# Nanobody design against a HicB-like antitoxin

The target is the HicB-like antitoxin of toxin-antitoxin system domain-containing protein from Stomatobaculum.

Target sequence: MSRYAYPTIFTPEAEGGYSVHFPDLQSCYTCGDTLTDAIYMAEDVLAFTLFGFEQENTTPPVPSEHLTAPAGSFVNWILGNTIWYRKREECRKRKEAKENAQKS

Starting nanobody, numbered sequentially along its chain: QVQLQESGGGLVQPGGSLRLSCAASGFTIRYHDMYWVRQAPEKGLEWVSTIDGYRGNTYYKDSVKGRFTVSRDNAKNTLYLQMNSLKPEDAAQYYCATSRWDGEEWRDYRGQGTQVTVSS

All structures and outcomes here are computed rather than measured, with each effect judged by comparing predicted interfaces.

## CDR1 and CDR3

Q: How does the starting binder respond to aspartate 33 to histidine plus arginine 100 to tyrosine? Asp33 hydrogen-bonds to target Ser27 and Tyr29, and Arg100 forms a salt bridge with target Glu56.

A: Predicted binding is greatly reduced, and the starting design stays. No reliable pose emerges. Both edits remove a charge from a polar contact, so either could be responsible.

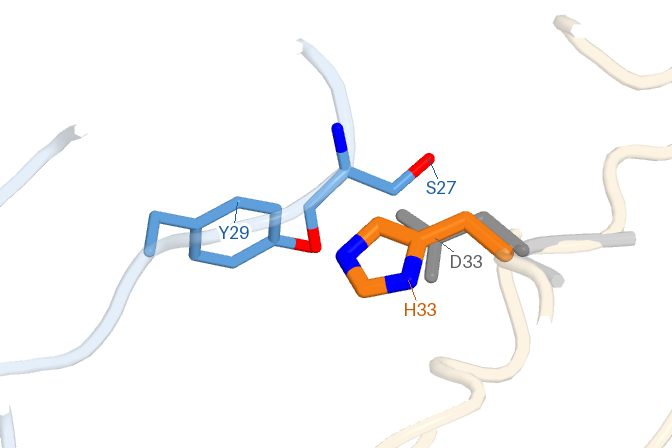
Aspartate 33 to histidine beside target Ser27 and Tyr29, with the old side chain gray, the new one orange and target residues blue. Here and below, any dashes link polar atoms that lie close in one sampled model; the text follows the consensus of the predictions, so the two can differ.

Q: What follows from tryptophan 101 to tyrosine with aspartate 102 to tyrosine? Binder Trp101 lies against target Phe53, Pro60 and Pro61 and hydrogen-bonds to the Thr59 backbone, while binder Asp102 only grazes target Thr58.

A: The pair is predicted to be very harmful and is dropped. The binder cannot be placed with confidence, so contacts offer no explanation.

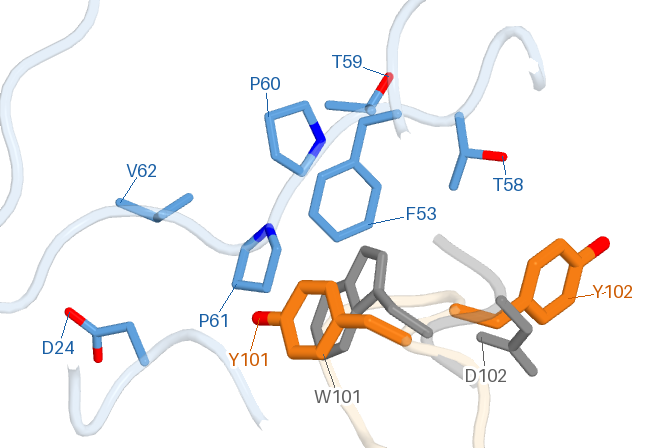
Tryptophan 101 and aspartate 102 to tyrosine, overlaid on the earlier pose near target Phe53, Thr58 and Pro61.

Q: Binder Thr28 makes a backbone hydrogen bond to target Glu56, and binder Trp106 rests on target Leu25, Gln26 and Pro61. What do threonine 28 to tyrosine and tryptophan 106 to leucine do?

A: They sharply reduce predicted binding, and neither is kept. The pose is uncertain. Added bulk at 28 and a smaller surface at 106 are both possible causes.

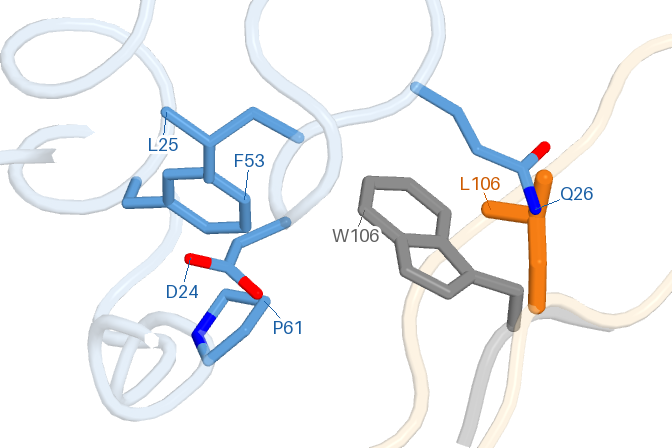
Tryptophan 106 to leucine, overlaid on the earlier pose near target Leu25, Gln26 and Pro61.

Q: Binder Tyr31, in CDR1, sits against Phe48, Phe51, Gly52 and Gln55 on a target helix. What is the effect of tyrosine 31 to phenylalanine?

A: Predicted binding is improved, making this the best design so far. Phe31 touches the same residues. This largely nonpolar patch probably suits the ring better without a hydroxyl, which is costly to shield from water.

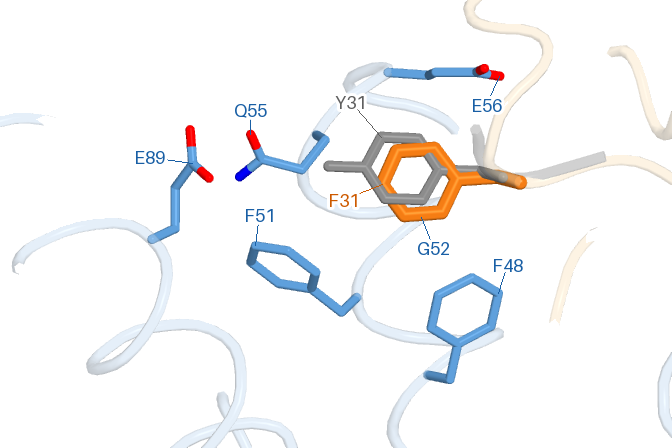
Tyrosine 31 to phenylalanine beside target Phe48, Phe51, Gly52 and Gln55.

## The target helix and its neighboring residues

Q: With Phe31 in place, how does tyrosine 54 to histidine with tryptophan 101 to leucine fare? Binder Tyr54, in CDR2, covers target Met41, Asp44, Val45 and Phe48 and hydrogen-bonds to Asp44. Binder Trp101 meets target Phe53, Thr59, Pro60 and Pro61.

A: Predicted binding is reduced far below that of the best design so far. His54 bonds to target Asp44 and Tyr85 but misses Met41, and Leu101 retains only target Phe53 and Pro61. Binder Arg30 and Trp106 also lose contact with target Phe48 and Pro61, respectively. Thinner packing at either edited site may be the cause.

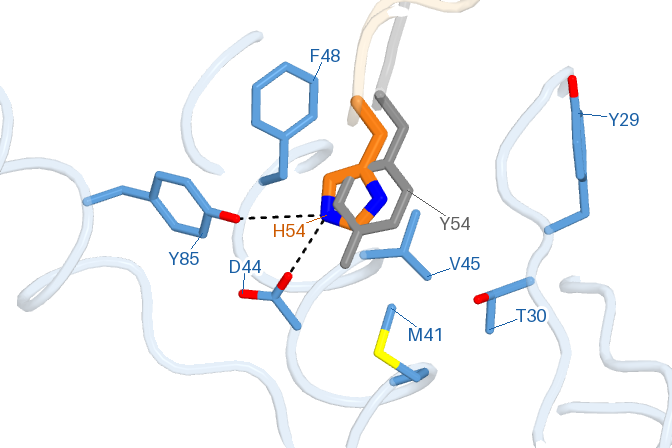
Tyrosine 54 to histidine near target Met41, Asp44, Phe48 and Tyr85.

Q: What about tyrosine 54 to phenylalanine, which removes the binder hydroxyl that bonds to target Asp44?

A: The edit is predicted to be harmless, though without a gain Tyr54 stays. Phe54 still covers target Met41, Asp44, Val45 and Phe48, suggesting that the ring matters more than the hydrogen bond.

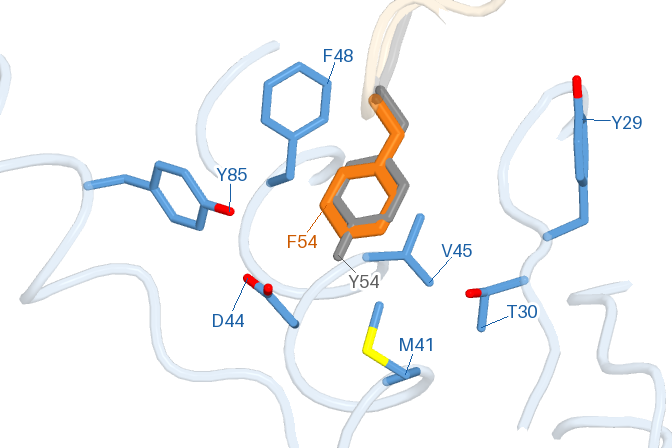
Tyrosine 54 to phenylalanine beside target Met41, Asp44, Val45 and Phe48.

Q: Binder Phe31 contacts target Phe48, Phe51, Gly52 and Gln55. How does phenylalanine 31 to glutamine compare?

A: Predicted binding is reduced, so Phe31 remains. Gln31 hydrogen-bonds to the target Phe48 backbone and touches Phe48 and Gly52, but leaves Phe51 and Gln55. The new bond apparently cannot replace a broad aromatic face.

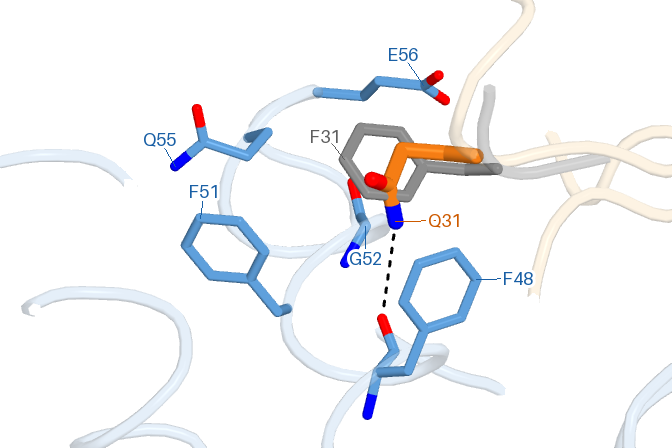
Phenylalanine 31 to glutamine near target Phe48, Phe51 and Gly52.

Q: What does tyrosine 54 to arginine do, where the binder's ring lies across target Met41, Asp44, Val45 and Phe48?

A: It is predicted to be very harmful and is discarded. Arg54 forms a salt bridge with target Asp44 and touches Val45 and Phe48, but loses Met41, while binder Arg30 leaves target Phe48. Ring packing seems to be worth more here than a matched charge.

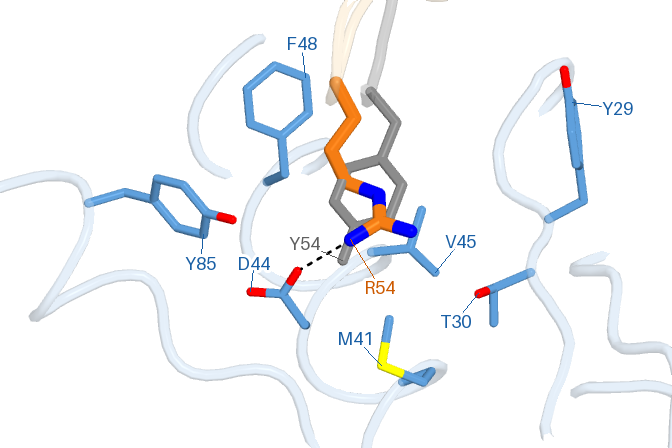
Tyrosine 54 to arginine near target Met41, Asp44, Val45 and Phe48.

## Polar contacts and the target's loops

Q: Binder Asp33 bonds to target Ser27 and Tyr29, and binder Arg100 pairs with target Glu56. What happens with aspartate 33 to tyrosine and arginine 100 to alanine?

A: Predicted binding is greatly reduced, and both edits are dropped. There is no dependable pose. Alanine cannot form the salt bridge and tyrosine may crowd a small polar site, but their effects cannot be separated.

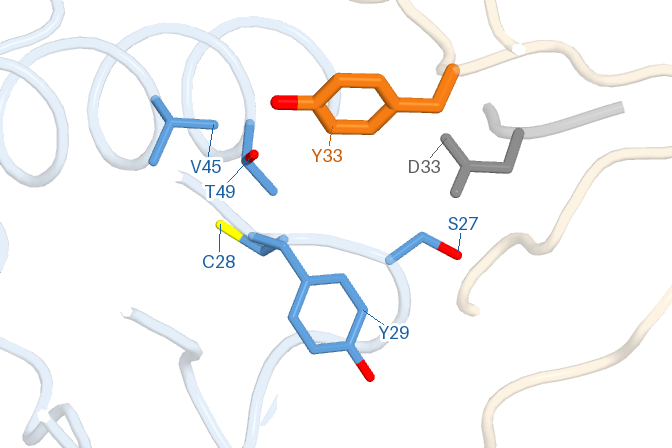
Aspartate 33 to tyrosine near target Ser27, Cys28 and Tyr29.

Q: Binder His32 hydrogen-bonds to target Glu56, and binder Gly53 just brushes target Phe48. What comes of histidine 32 to lysine with glycine 53 to phenylalanine?

A: The pair is predicted to be harmful and is not kept. Lys32 forms a salt bridge with target Glu56, the new phenylalanine meets target Ser27, Phe48 and Thr49, and binder Arg30 pairs with target Glu89. These added contacts do not explain the loss.

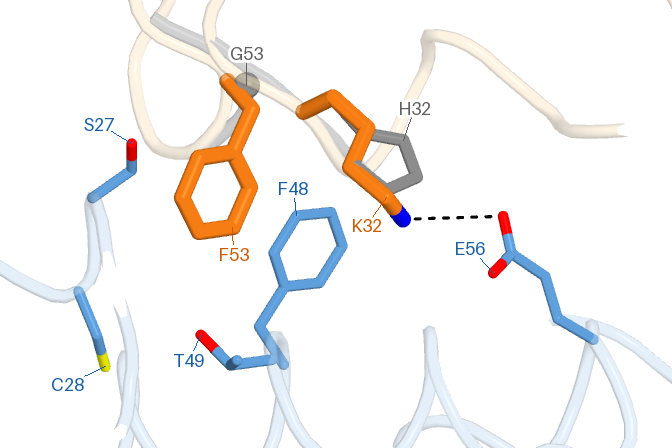
Glycine 53 to phenylalanine and histidine 32 to lysine near target Ser27, Phe48, Thr49 and Glu56.

Q: How does CDR3 take tryptophan 101 to tyrosine plus tryptophan 106 to serine? Trp101 contacts target Phe53, Thr59, Pro60 and Pro61, and Trp106 covers target Leu25, Gln26 and Pro61.

A: Predicted binding is about unchanged, and the best design so far keeps both tryptophans. Tyr101 preserves the packing without the bond to target Thr59, Ser106 hydrogen-bonds to target Gln26, and binder Tyr54 gains a bond to the target Val45 backbone. The new bonds may offset the lost surface.

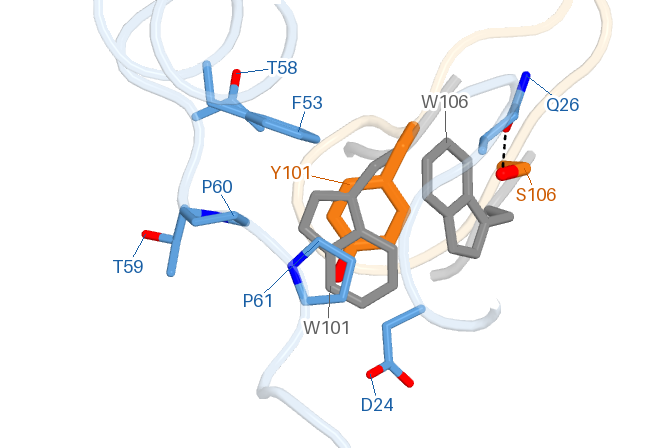
Tryptophan 101 to tyrosine and tryptophan 106 to serine near target Gln26, Phe53, Pro60 and Pro61.

Q: Binder Thr28 makes a backbone bond to target Glu56, and binder Asp33 bonds to target Ser27 and Tyr29. What do threonine 28 to isoleucine and aspartate 33 to asparagine do?

A: Together they are predicted to be helpful, and both join Phe31 in the best design so far. Ile28 keeps the backbone bond and adds packing against target Gln55 and Glu56, while Asn33 keeps both hydrogen bonds. The gain could reflect the added packing, the removal of a negative charge facing an acidic target, or both.

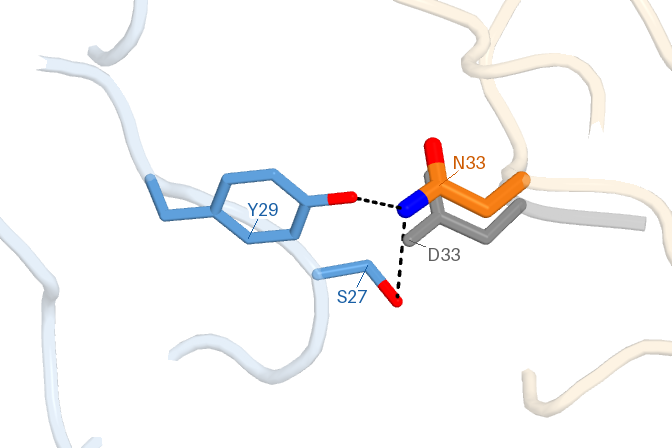
Aspartate 33 to asparagine beside target Ser27 and Tyr29.

## The binder's aromatic side chains

Q: What does tryptophan 101 to tyrosine do alone? The binder's indole lies on target Phe53, Pro60 and Pro61 and bonds to the Thr59 backbone.

A: Predicted binding is essentially unchanged, so the edit is not adopted. Tyr101 keeps the packing and loses the bond, while binder Arg100 gains one to target Thr58. Either ring seems adequate, which hints that the earlier loss with two tyrosines involved the edit at 102.

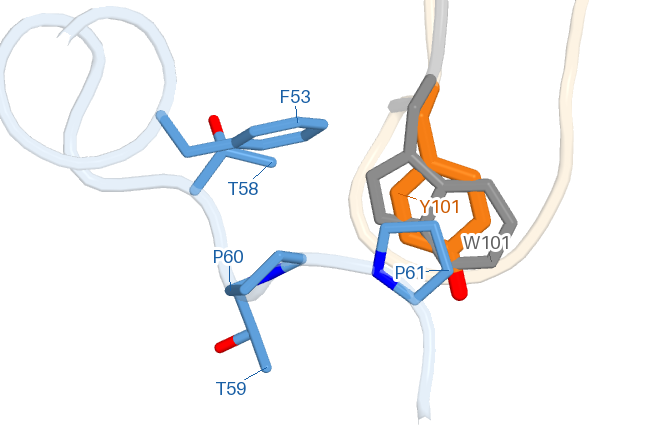
Tryptophan 101 to tyrosine beside target Phe53, Thr59, Pro60 and Pro61.

Q: Binder Gly103 lightly touches target Thr58 and Thr59, and binder Trp106 covers target Leu25, Gln26 and Pro61. What results from glycine 103 to serine with tryptophan 106 to threonine?

A: A large reduction in predicted binding rules out the pair, and no trustworthy pose is found. Since serine at 106 is tolerated in another design, the loop may need glycine's flexibility at 103, although neither edit is isolated.

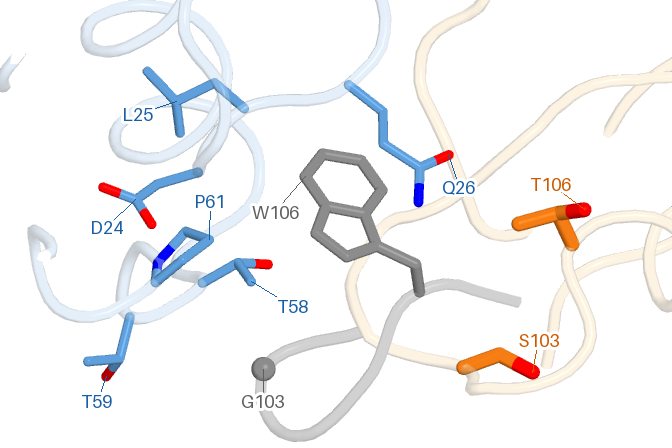
Tryptophan 106 to threonine and glycine 103 to serine, overlaid on the earlier pose near target Gln26, Thr58 and Pro61.

Q: How does phenylalanine 31 to methionine combine with tryptophan 106 to serine? Binder Phe31 rests on target Phe48, Phe51, Gly52 and Gln55, and binder Trp106 on target Leu25, Gln26 and Pro61.

A: The combination is predicted to be very harmful and is set aside. The binder adopts a different pose, where neither new residue holds a consistent target contact. Removing rings from two loops at once may leave too little to anchor the original arrangement.

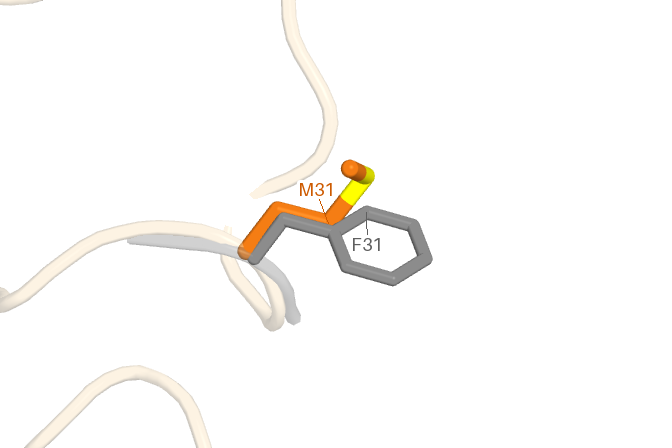
Phenylalanine 31 to methionine, with the earlier binder overlaid on this design's pose.

Q: What happens with tryptophan 101 to asparagine and tryptophan 106 to asparagine? Between them, these binder rings cover target Leu25, Gln26, Phe53, Pro60 and Pro61.

A: Predicted binding is sharply reduced, and the tryptophans stay. The binder docks differently, with Asn101 skimming target Tyr40 and Asn106 making a backbone hydrogen bond to target Arg88. Two small amides probably cannot cover the mostly nonpolar patch.

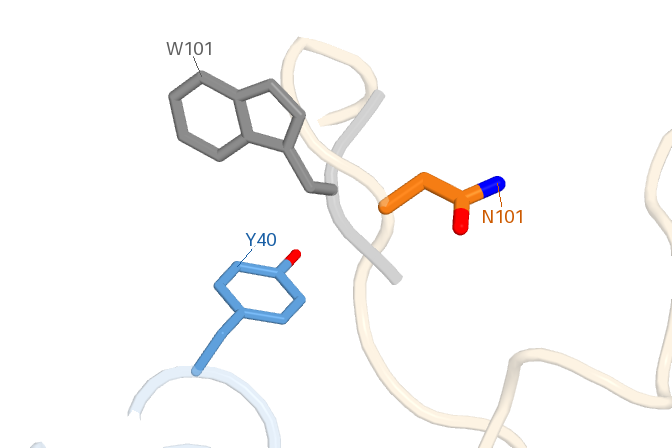
Tryptophan 101 to asparagine near target Tyr40, with the earlier binder overlaid on this design's pose.

## Around target Tyr29 and Phe48

Q: Binder Asp52 scarcely reaches Tyr29 on a target strand, and binder Trp101 contacts target Phe53, Thr59, Pro60 and Pro61. What do aspartate 52 to glutamate and tryptophan 101 to tyrosine do?

A: Predicted binding is improved, and both edits enter the best design so far. Glu52 lies against target Tyr29 and hydrogen-bonds to it. Tyr101 keeps the ring contacts, and binder Arg100 again bonds to target Thr58. Because Tyr101 alone makes little difference, glutamate's longer reach is the likely source of the gain.

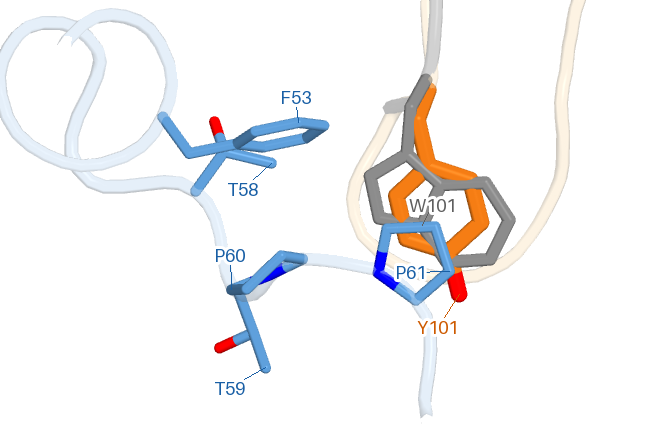
Tryptophan 101 to tyrosine near target Phe53, Thr58, Pro60 and Pro61.

Q: Binder Arg30 leans on target Phe48, while binder Asn33 now touches target Ser27 and bonds to Tyr29. How do arginine 30 to leucine and asparagine 33 to histidine fare?

A: They are predicted to be very harmful and are dropped. Leu30 finds no stable contact, and His33 bonds to the target Ser27 backbone and touches Ser27 and Phe48. Binder Tyr35 and Tyr54 gain contacts, but binder Ile28, Phe31 and Glu52 lose their interactions with target Gln55, Phe48 and Tyr29, respectively. The pair seems to unsettle the surrounding interface.

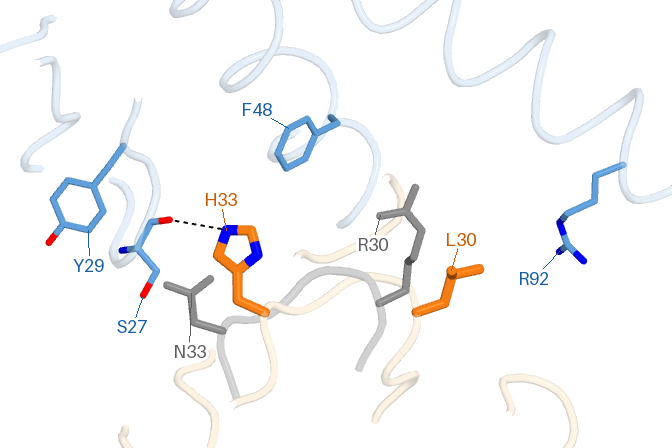
Asparagine 33 to histidine and arginine 30 to leucine near target Ser27, Tyr29 and Phe48.

Q: What is the effect of arginine 30 to tyrosine, where the binder touches target Phe48?

A: Predicted binding is reduced, so Arg30 stays. Tyr30 still meets target Phe48. Binder Tyr54 gains a bond to target Tyr85 but leaves Met41 and Val45, and binder Arg55 also leaves target Met41. The cost may therefore come from disturbed CDR2 packing.

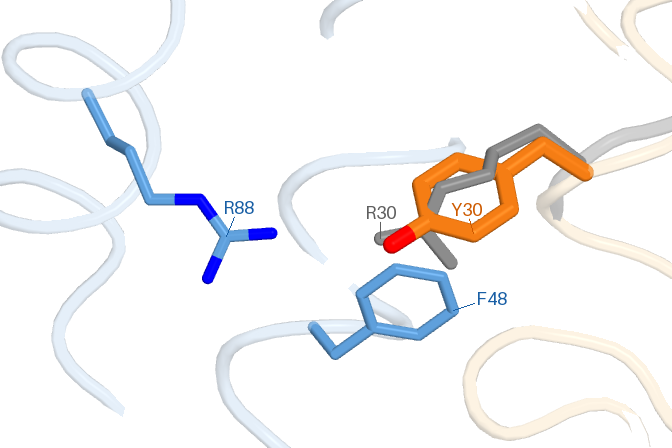
Arginine 30 to tyrosine near target Phe48 and Arg88.

## The whole interface

The best design overall carries Ile28, Phe31, Asn33, Glu52 and Tyr101. Its interface is confidently modelled, and predicted binding is greatly improved over the start.

Its sequence: QVQLQESGGGLVQPGGSLRLSCAASGFIIRFHNMYWVRQAPEKGLEWVSTIEGYRGNTYYKDSVKGRFTVSRDNAKNTLYLQMNSLKPEDAAQYYCATSRYDGEEWRDYRGQGTQVTVSS

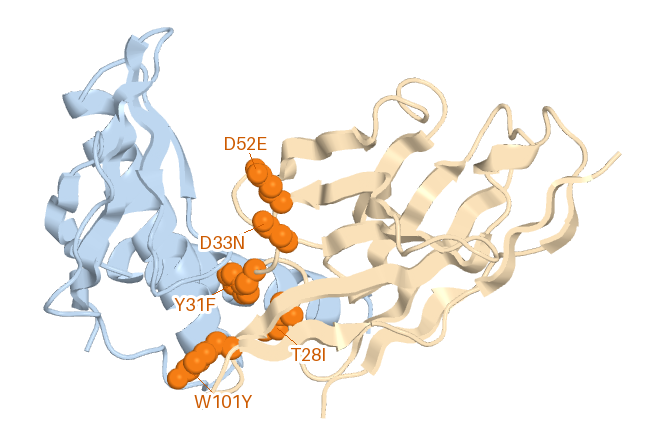
The whole complex, with the target pale blue, the binder pale orange and side chains that differ from the start as orange spheres.

The predictions favor aromatic rings at three binder positions: phenylalanine at 31 against target Phe48 and Phe51, tyrosine or phenylalanine at 54 across target Met41 and Val45, and tyrosine or tryptophan at 101 on target Phe53, Pro60 and Pro61. Binder Trp106 extends that packing, though serine is tolerated there alongside Tyr101.

Around these rings, they favor binder Glu52 reaching target Tyr29, and the pairing of Ile28 on target Gln55 and Glu56 with a compact, polar Asn33 beside target Ser27 and Tyr29. The best design also retains binder Arg30 on target Phe48, and binder His32 and Arg100 facing target Glu56.

The predictions disfavor trading ring packing for a polar bond, as with binder Gln31 or Arg54, and they disfavor tyrosine at 30. Paired edits also argue, less certainly, against placing rings at 33, removing Arg100, or replacing two aromatic contacts with nonaromatic side chains at once.